Side-chain swaps in an antibody Fv against ferredoxin

The target is a ferredoxin from Chromatiaceae: MPKANITFDDIGKTVSVPAGTRVIEVSEQIGAGIMYGCREGDCGTCMMHVLEGRNNLTEPSVLEEKVLRENMANGQDRLACQAQILGDCRIKPA

The starting Fv is: VH: EVQLLESGGGLVQPGGSLRLSCAASGFTVSGNDMSWVRQAPGKGLELVSDIENDGNTYATYYSDSVKDRFTISRDDSKNTLYLQMNSLRAEDTAVYYCTVRYWTTFDYWGQGTLVTVSS VL: DIQLTQSPSSLSASVGDRVTITCRASQSVIKNGINRLHWYQQKPGKAPKLLIYRASVLQSGVPSRFSGSGSGTDFTLTISSLQPEDFATYYCQHFLSMPVTFGGGTKVEIK

Predicted starting complex, target first:
Amino acid sequence: MPKANITFDDIGKTVSVPAGTRVIEVSEQIGAGIMYGCREGDCGTCMMHVLEGRNNLTEPSVLEEKVLRENMANGQDRLACQAQILGDCRIKPA
Amino acid sequence: EVQLLESGGGLVQPGGSLRLSCAASGFTVSGNDMSWVRQAPGKGLELVSDIENDGNTYATYYSDSVKDRFTISRDDSKNTLYLQMNSLRAEDTAVYYCTVRYWTTFDYWGQGTLVTVSS
Amino acid sequence: DIQLTQSPSSLSASVGDRVTITCRASQSVIKNGINRLHWYQQKPGKAPKLLIYRASVLQSGVPSRFSGSGSGTDFTLTISSLQPEDFATYYCQHFLSMPVTFGGGTKVEIK
């Protein structure tokens, strides 16, 4: 499987993961600071800033976009429980 | 609440220059994609320029009608978007709107600033 | 470049009428199963306001008399019961890829 590097800027850690891995799963594995509640994309608790490589994440679904808008997200914010890693990116918790 | 306030418009002769500013409040310019959209009097809407923020680089887009004459930029410390307009032509006469782009939509718009290019 | 053709260019209607506005794209605006077609309202002297995104999703605060439908190349904005505050020009917009383009607009006048 192709691998991609994701950097968690809040803790200064970069990990290599298989493409398609959800950001929240990596965050849990390495003890990064992304909070979560529902993990279903319903609540916005896992919102993160995508600092670099936002086109290297899967595009938001209609549901994710609606939740982001309801939570007053910045234009480059994503839900870590929904975003899957396709290429190199750098993020931090919102 | 999100607010965008454009300034710097006015009357200018062909070949002249203007710099438009867009002061943002209620969100950070650095966390968003930003655009300039213009509307000539009595006409429709045209994307002029767009600036994406992807970390250390900012991908920019310019419509063919303004390439090499206009420059989009931002100053994160002032939470402000700019459009430098050089070599102005009569066909650049329009109301210029500052916008926040959310993925594929333009969600927040300023009230616009009028640029008139006339002898 | 993707061209958006709106029809009609203008119309006059009475309060309470059902109004239908169409937007046709020169090629499909679907990417990853999502219609990248949006609708805006612009009242005289004001900036445009987002009404509907992704063809059919109402933006927060938009009255339920507005609806959007269609897919691919053919899209419709409907106002089910026209109100006096709805006279405006309506624009469709795509963002499949750069350049972003807008339709030519449909002016709705109340008679």
């Amino acid at each position: 499987m192709p691998k991609a590097n994701i950097t968690f800027d809040d803790i200064g850690k970069t990990v290599s993961v298989p493409a398609g891995t959800r950001v929240i799963e990596v965050s849990e594995q390495i003890g990064a600071g992304i909070m979560y509640g529902c993990r279903e994309g319903d609540c916005g608790t896992c919102m993160m800033h995508v600092l670099e490589g936002r086109n290297n994440l899967t595009e938001p679904s209609v549901l994710e976009e609606k939740v982001l808008r309801e939570n007053m997200a910045n234009g480059q914010d994503r839900l870590a429980c929904q975003a899957q890693i396709l290429g190199d990116c750098r993020i931090k918790p919102a | 609440e999100v607010q965008l306030l454009e300034s710097g418009g006015g009357l200018v002769q062909p070949g002249g220059s203007l710099r438009l500013s867009c002061a943002a409040s209620g969100f950070t310019v650095s966390g968003n994609d930003m655009s300039w959209v213009r509307q000539a009097p009595g006409k429709g809407l045209e994307l002029v320029s767009d600036i994406e923020n992807d970390g250390n680089t900012y991908a920019t887009y310019y419509s063919d009608s303004v390439k090499d004459r206009f420059t989009i930029s931002r100053d994160d410390s002032k939470n402000t978007l700019y459009l430098q307009m050089n070599s102005l032509r009569a066909e650049d006469t329009a109301v210029y709107y500052c916008t926040v782009r959310y993925w594929t939509t333009f969600d927040y718009w300023g009230q616009g600033t009028l640029v008139t290019v006339s002898s | 470049d993707i061209q958006l053709t709106q029809s009609p260019s203008s119309l006059s209607a009475s309060v309470g009428d059902r109004v239908t506005i169409t937007c046709r794209a020169s090629q499909s605006v679907i990417k990853n199963g999502i219609n990248r077609l949006h609708w805006y309202q612009q009242k005289p002297g004001k900036a445009p306001k987002l009404l509907i995104y992704r063809a059919s999703v109402l933006q927060s605060g938009v009255p339920s008399r507005f609806s959007g439908s269609g897919s691919g190349t053919d899209f419709t904005l409907t106002i089910s019961s026209l109100q006096p505050e709805d006279f405006a020009t309506y624009y469709c917009q795509h963002f499949l890829s750069m350049p972003v383009t807008f339709g030519g607009g449909t002016k709705v006048e109340i008679k």

Binder residues carry H: for the heavy chain or L: for the light, and target residues have no prefix. Numbering runs sequentially along each chain. All structures and binding effects here come from computation, not measurement.

The site mixes charged side chains with exposed loop backbone. In the starting model, CDR-H1 and CDR-H2 hydrogen-bond to the backbone of Leu51, Gly53, Arg54 and Gly75, while H:Asp33 pairs with Arg54. CDR-H3 meets the helical residues Glu65 and Arg69, and the light chain brings positive charge to Glu59 and Glu65. The best design at any point is called the incumbent.

1. Relative to the starting design, H:Thr104→Asp is predicted to bind better. Neither side chain makes steady contact with the target from this CDR-H3 position, and the salt bridge from L:Lys31 to Glu59 is lost, so the contacts don't explain the gain. The swap is carried forward.

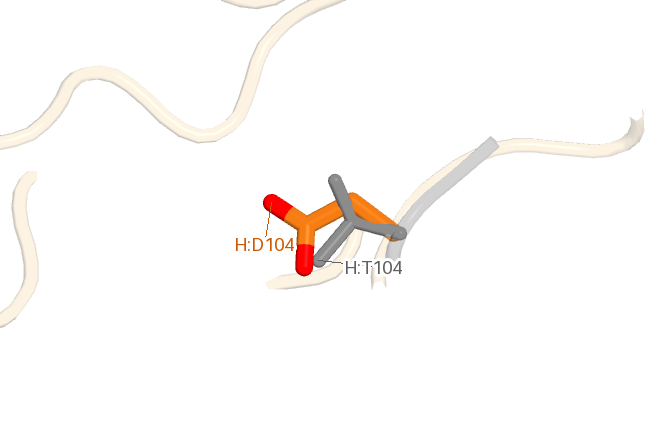
H:Thr104→Asp, with no target residue near enough to draw; close-ups show old side chains in gray, new ones in orange and target residues in blue. Each close-up shows one of several predicted models, with close polar atoms joined by dashes; the discussion ignores those that don't recur across predictions.

2. This candidate carries H:Asn53→Ile, L:Arg36→Phe and L:Tyr53→Gln, and is predicted to underperform the incumbent badly. It cannot be placed reliably on the target, so its contacts are unknown. In the incumbent, L:Arg36 pairs with Glu59 and L:Tyr53 rests against Glu65 and Arg69, so losing the charge and the ring are plausible causes.

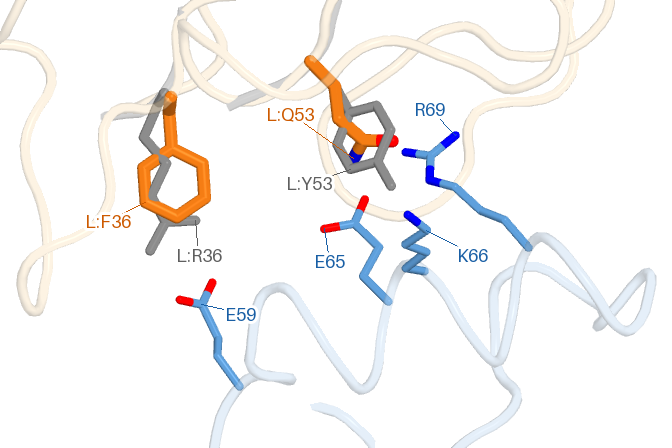
L:Tyr53→Gln and L:Arg36→Phe laid onto the incumbent's pose, with Glu59, Glu65, Lys66 and Arg69.

3. The set H:Asp33→Glu, H:Gly55→Ile and L:Asn32→Leu is worth a look, because it severely impairs predicted binding. No trustworthy pose emerges. A longer acid could misalign the salt bridge to Arg54, and a branched residue could disturb the glycine's backbone hydrogen bond with Leu51, but neither idea is tested alone.

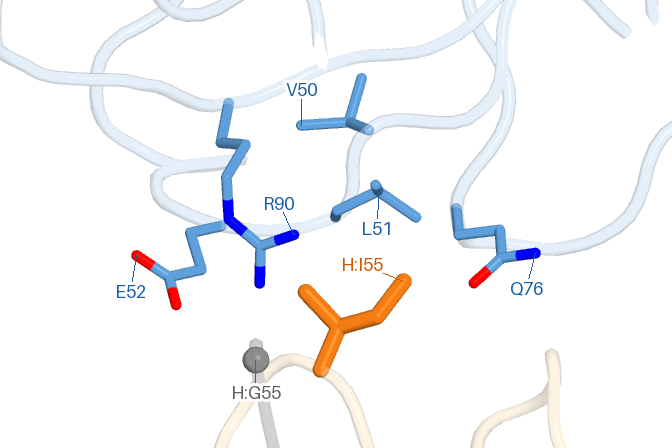
H:Gly55→Ile, with Val50, Leu51, Glu52, Gln76 and Arg90.

4. Relative to the incumbent, H:Trp103→Leu is predicted to bind better. This CDR-H3 tryptophan lies against Pro60, whereas leucine settles against Glu65, and H:Asn32 gains a hydrogen bond to Asn74. A smaller nonpolar side chain may fit more comfortably beside the helix. The swap is kept.

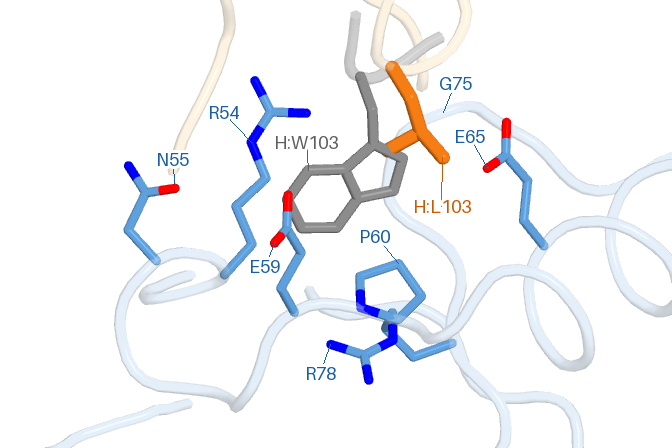
H:Trp103→Leu, with surrounding residues including Pro60, Glu65 and Arg78.

5. Here the binder carries L:Ile34→Lys, which roughly matches the incumbent in predicted binding. The CDR-L1 isoleucine touches only Val62. Lysine keeps that contact, forms salt bridges with Glu59 and Glu65, and hydrogen-bonds to the Pro60 backbone. However, L:Tyr53 and L:Arg54 lose their packing against Glu65, which, along with the cost of desolvating a charge, may cancel the benefit. The incumbent stays.

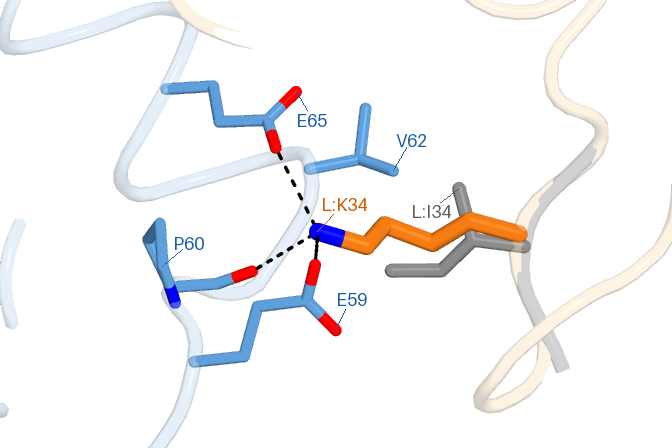
L:Ile34→Lys, with Glu59, Pro60, Val62 and Glu65.

6. Combining H:Asn53→Glu, H:Gly55→Trp and L:Tyr53→Thr deserves a look, because it sharply weakens predicted binding. The original residues supply backbone hydrogen bonds to Gln76 and Leu51 and a ring against the target's helix. With no dependable pose for the candidate, the loss can't be traced to any one swap.

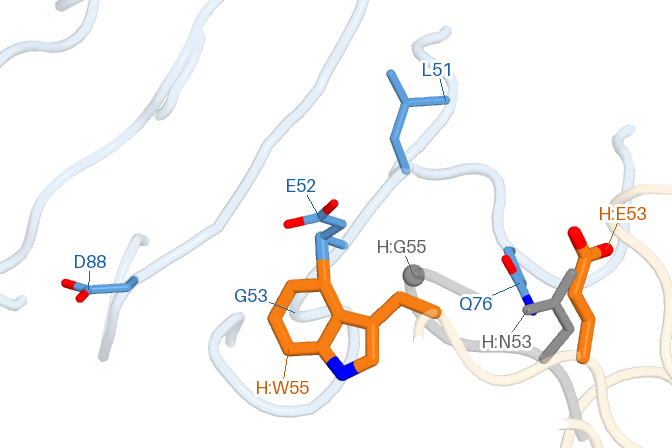
H:Gly55→Trp and H:Asn53→Glu, with Leu51, Glu52, Gly53, Gln76 and Asp88.

7. Relative to the incumbent, H:Asn53→Thr is expected to bind about the same. The backbone hydrogen bond to Gln76 gives way to glancing contact with Arg54 and Gln76. H:Asn32 lets go of Asn74, while H:Asp54 and H:Leu103 gain packing against Gly53 and Pro60, respectively. It looks like an even trade and isn't kept.

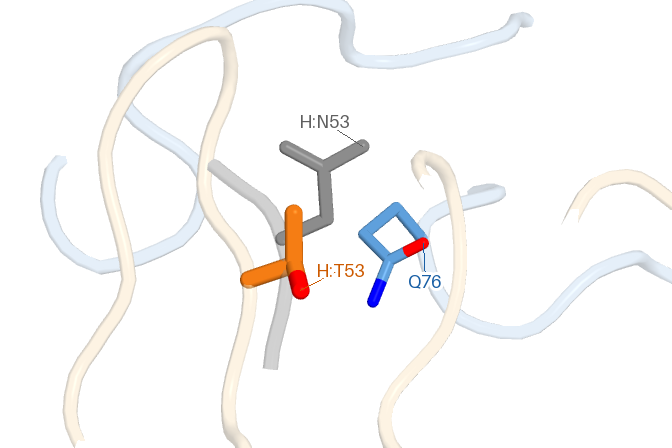
H:Asn53→Thr beside Gln76.

8. This candidate carries H:Tyr102→Phe and L:Ile34→Lys, and is predicted to outperform the incumbent. Without its hydroxyl, the CDR-H3 ring still covers Arg69, Asn74 and Gly75, and exchanges Ala73 for Leu68. The lysine again pairs with Glu59 and Glu65. Since lysine alone makes little difference in candidate 5, the gain likely comes from the less polar ring suiting Leu68, either by itself or together with the lysine. Both swaps are kept.

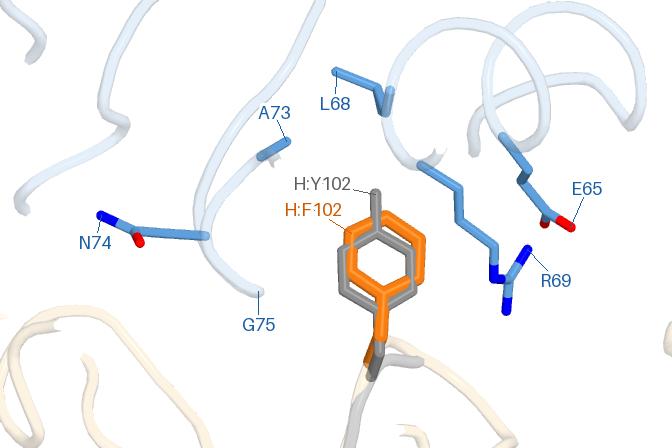
H:Tyr102→Phe, with Glu65, Leu68, Arg69, Ala73, Asn74 and Gly75.

9. H:Thr105→Ser is worth a look, because it hardly moves predicted binding. Both side chains hydrogen-bond to Arg69, suggesting that threonine's methyl group adds little. The incumbent stays.

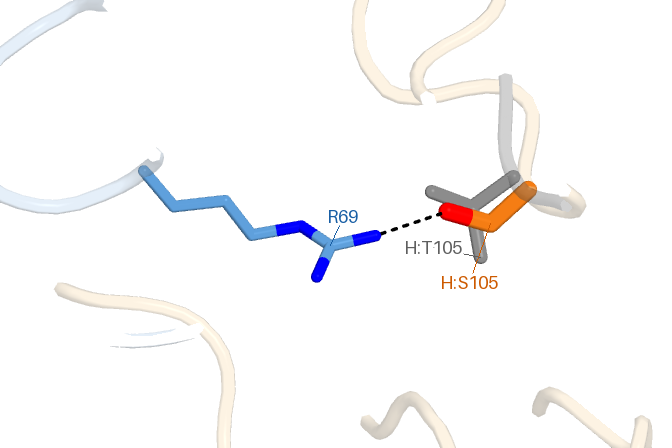
H:Thr105→Ser beside Arg69.

10. Relative to the incumbent, the candidate with H:Asn53→Ile, H:Leu103→Arg and L:Tyr53→Ser is predicted to bind far worse. The new arginine leans on Pro60 instead of Glu65 and brings positive charge close to Arg78. Serine only grazes Arg69, where the tyrosine lay, and L:Lys34 loses its bridge to Glu65. The isoleucine's backbone bonds to Arg54 rather than Gln76. Repulsion and lost packing may both contribute.

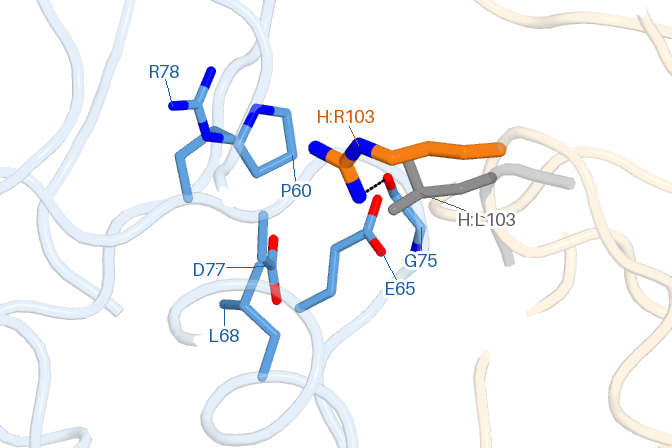
H:Leu103→Arg, with neighbors including Pro60, Glu65, Asp77 and Arg78.

11. Here the binder carries H:Asn53→Tyr and H:Gly55→Phe, which together about match the incumbent in modelled binding. Tyrosine hydrogen-bonds to the Val50 backbone and spreads over Val50, Arg54, Gly75 and Gln76. Phenylalanine gives up the backbone bond with Leu51 and merely brushes Glu52. The gains may offset the losses, so bulk at H:55 is not always ruinous. Neither swap is kept.

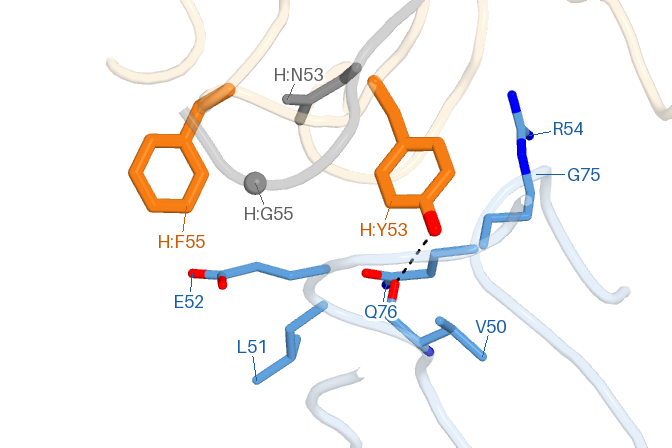
H:Asn53→Tyr and H:Gly55→Phe, with Val50, Leu51, Glu52, Arg54, Gly75 and Gln76.

12. The set H:Val29→Ile, L:Leu37→Phe and L:Val100→Pro deserves a look, because it improves predicted binding. None of these positions, in CDR-H1, CDR-L1 and CDR-L3, steadily touches the target before or after. H:Phe102 picks up Ala73 and H:Asp54 loses its bond to the Arg54 backbone, which hardly explains the result. Better support for the loops is one possibility. All three swaps go forward.

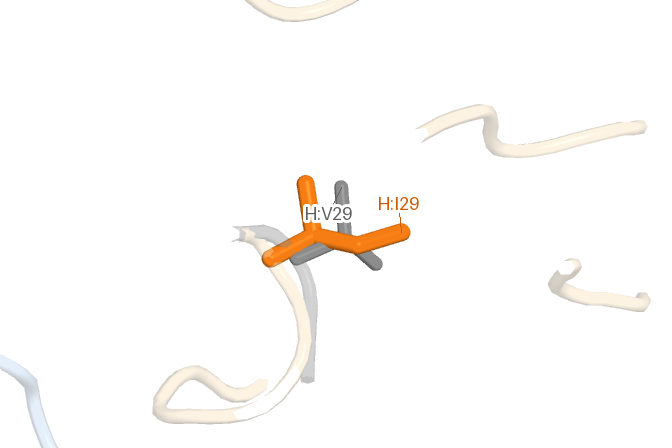
H:Val29→Ile, with no target residue near enough to draw.

13. Relative to the incumbent, the candidate with H:Thr28→Asp, H:Asn53→Thr and H:Thr105→Ser is expected to bind about the same. The aspartate skims Asn74, the new threonine hydrogen-bonds with Arg54 and Gln76, and serine holds on to Arg69. Perhaps balancing the added bonds, H:Glu52 loses its salt bridge to Arg54 and H:Gly31 its backbone bond with Gly75. The incumbent stays.

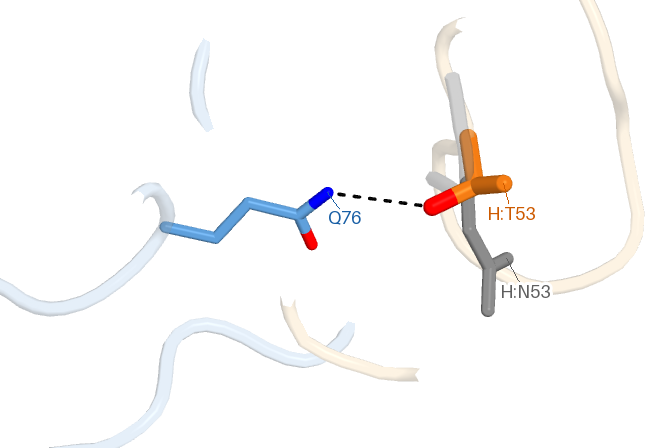
H:Asn53→Thr beside Gln76.

14. This candidate carries L:Asn32→Leu, L:Arg36→Ser and L:Arg54→Pro, and is predicted to fall far short of the incumbent. Leucine rests against Glu59 and proline keeps contact with Val62, but the arginines' salt bridges to Glu59 and Glu65 are gone. Nonpolar contact seems a poor substitute for charge on this acidic patch, though proline could also distort CDR-L2.

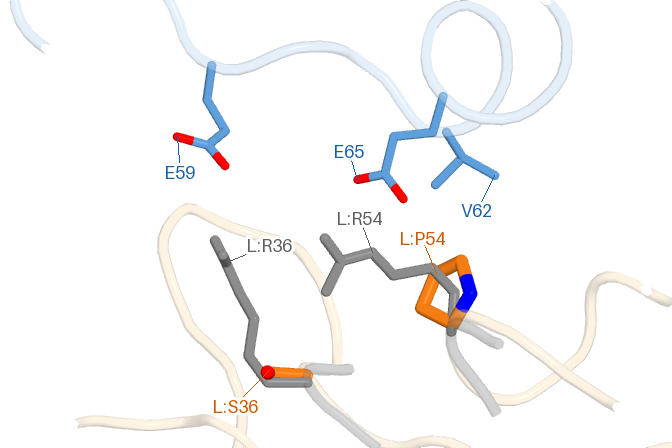
L:Arg54→Pro and L:Arg36→Ser, with Glu59, Val62 and Glu65.

15. L:Tyr53→Arg is worth a look, because it impairs predicted binding. This framework position gains a salt bridge to Glu65 but still lies against Arg69, now putting like charges together. L:Val57 also loses contact with Lys66. A neutral ring apparently suits this boundary between opposite charges better.

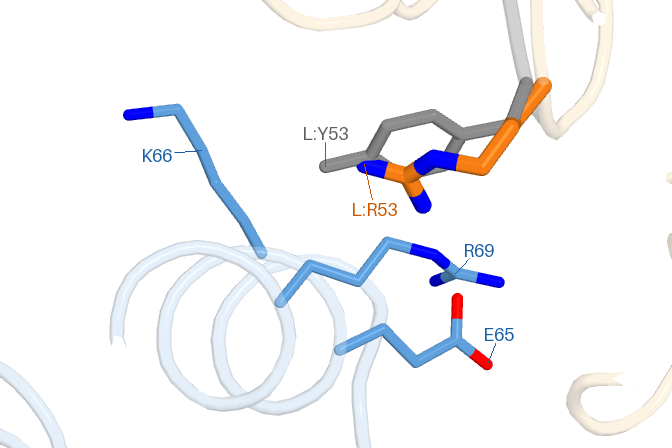
L:Tyr53→Arg, with Glu65, Lys66 and Arg69.

16. Relative to the present incumbent, H:Asn53→Thr alone is predicted to bind about the same. Faint contact with Arg54 and Gln76 becomes a backbone hydrogen bond to Arg54, while H:Glu52 loses its salt bridge to that residue. The exchange appears to balance, and asparagine stays.

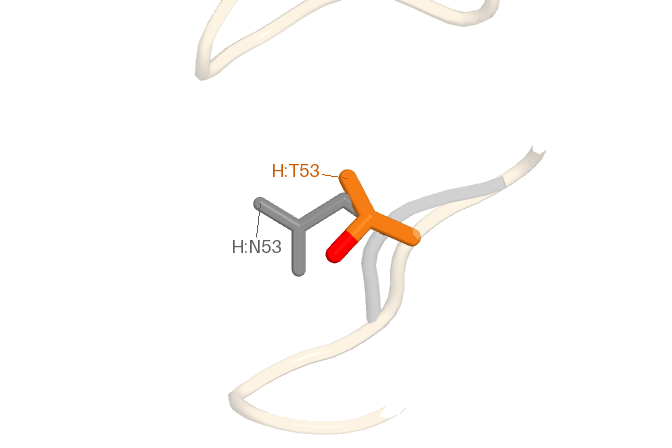
H:Asn53→Thr, with no target residue near enough to draw.

17. Here the binder carries H:Asp54→Glu and L:Arg36→Ala, and is expected to underperform the incumbent. Aspartate sits against Glu52 and bonds to the Gly53 backbone, whereas the longer glutamate only grazes Gln76. The bond from neighboring H:Gly55 to Leu51 also goes, and alanine cannot pair with Glu59. Either swap could be responsible.

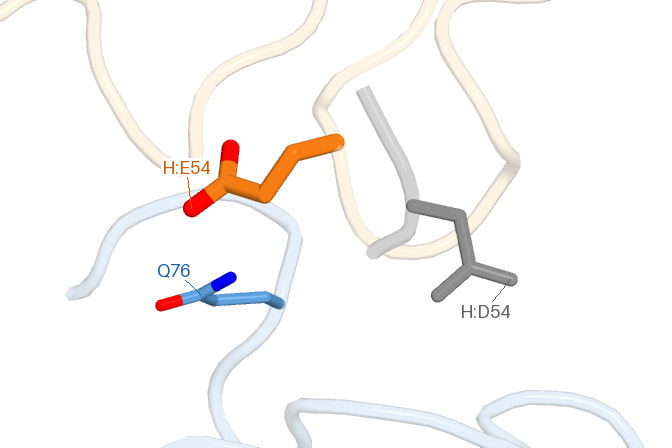
H:Asp54→Glu beside Gln76, with the incumbent laid onto the candidate's pose.

18. H:Thr105→Ser merits a look on this incumbent too, because it leaves predicted binding essentially unchanged. The hydrogen bond to Arg69 persists, and a new one from H:Asp33 to Gln76 brings no evident benefit. Threonine stays.

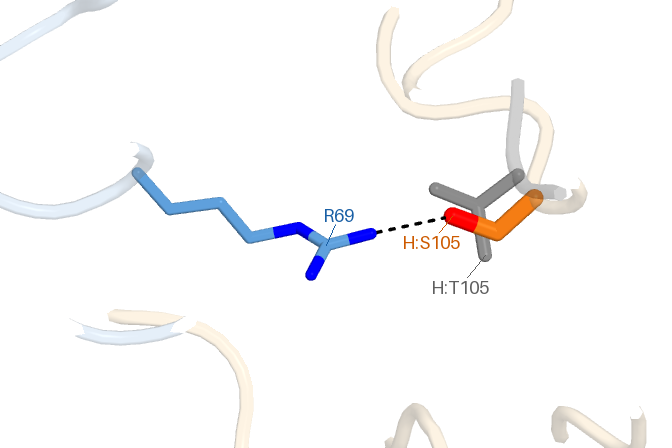
H:Thr105→Ser beside Arg69.

The best design overall is candidate 12: VH: EVQLLESGGGLVQPGGSLRLSCAASGFTISGNDMSWVRQAPGKGLELVSDIENDGNTYATYYSDSVKDRFTISRDDSKNTLYLQMNSLRAEDTAVYYCTVRFLDTFDYWGQGTLVTVSS VL: DIQLTQSPSSLSASVGDRVTITCRASQSVIKNGKNRFHWYQQKPGKAPKLLIYRASVLQSGVPSRFSGSGSGTDFTLTISSLQPEDFATYYCQHFLSMPPTFGGGTKVEIK

It carries H:Val29→Ile, H:Tyr102→Phe, H:Trp103→Leu, H:Thr104→Asp, L:Ile34→Lys, L:Leu37→Phe and L:Val100→Pro. Its interface is modelled with confidence, and it is predicted to bind far better than the start.

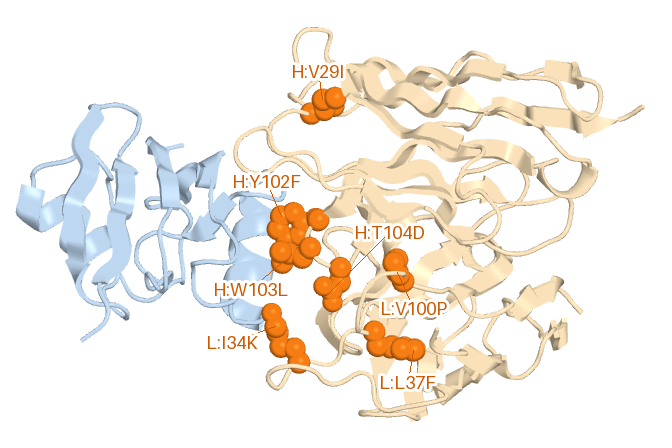
The final complex, with the target pale blue, the binder pale orange and side chains that differ from the start as orange spheres.

So what does this ferredoxin want? The predictions favor charge matched patch by patch: L:Lys34, L:Arg36 and L:Arg54 facing Glu59 and Glu65, H:Asp33 and H:Glu52 facing Arg54, and H:Asp107 facing Arg69. Along the helix they favor uncharged packing, with phenylalanine at H:102, leucine at H:103 and tyrosine at L:53, plus threonine or serine at H:105. H:Gly31, H:Asn32, H:Asp54 and H:Gly55 hold the target's backbone, while H:53 accepts threonine as readily as asparagine. Positions outside the contact surface can help too.

The predictions argue against putting positive charge beside Arg69, and possibly Arg78. Every candidate that removes L:Arg36 or L:Tyr53 is predicted to bind worse, although only the tyrosine is ever swapped alone. Be wary, too, of judging a swap by the bonds it adds, since new ones here often come at the cost of neighboring contacts.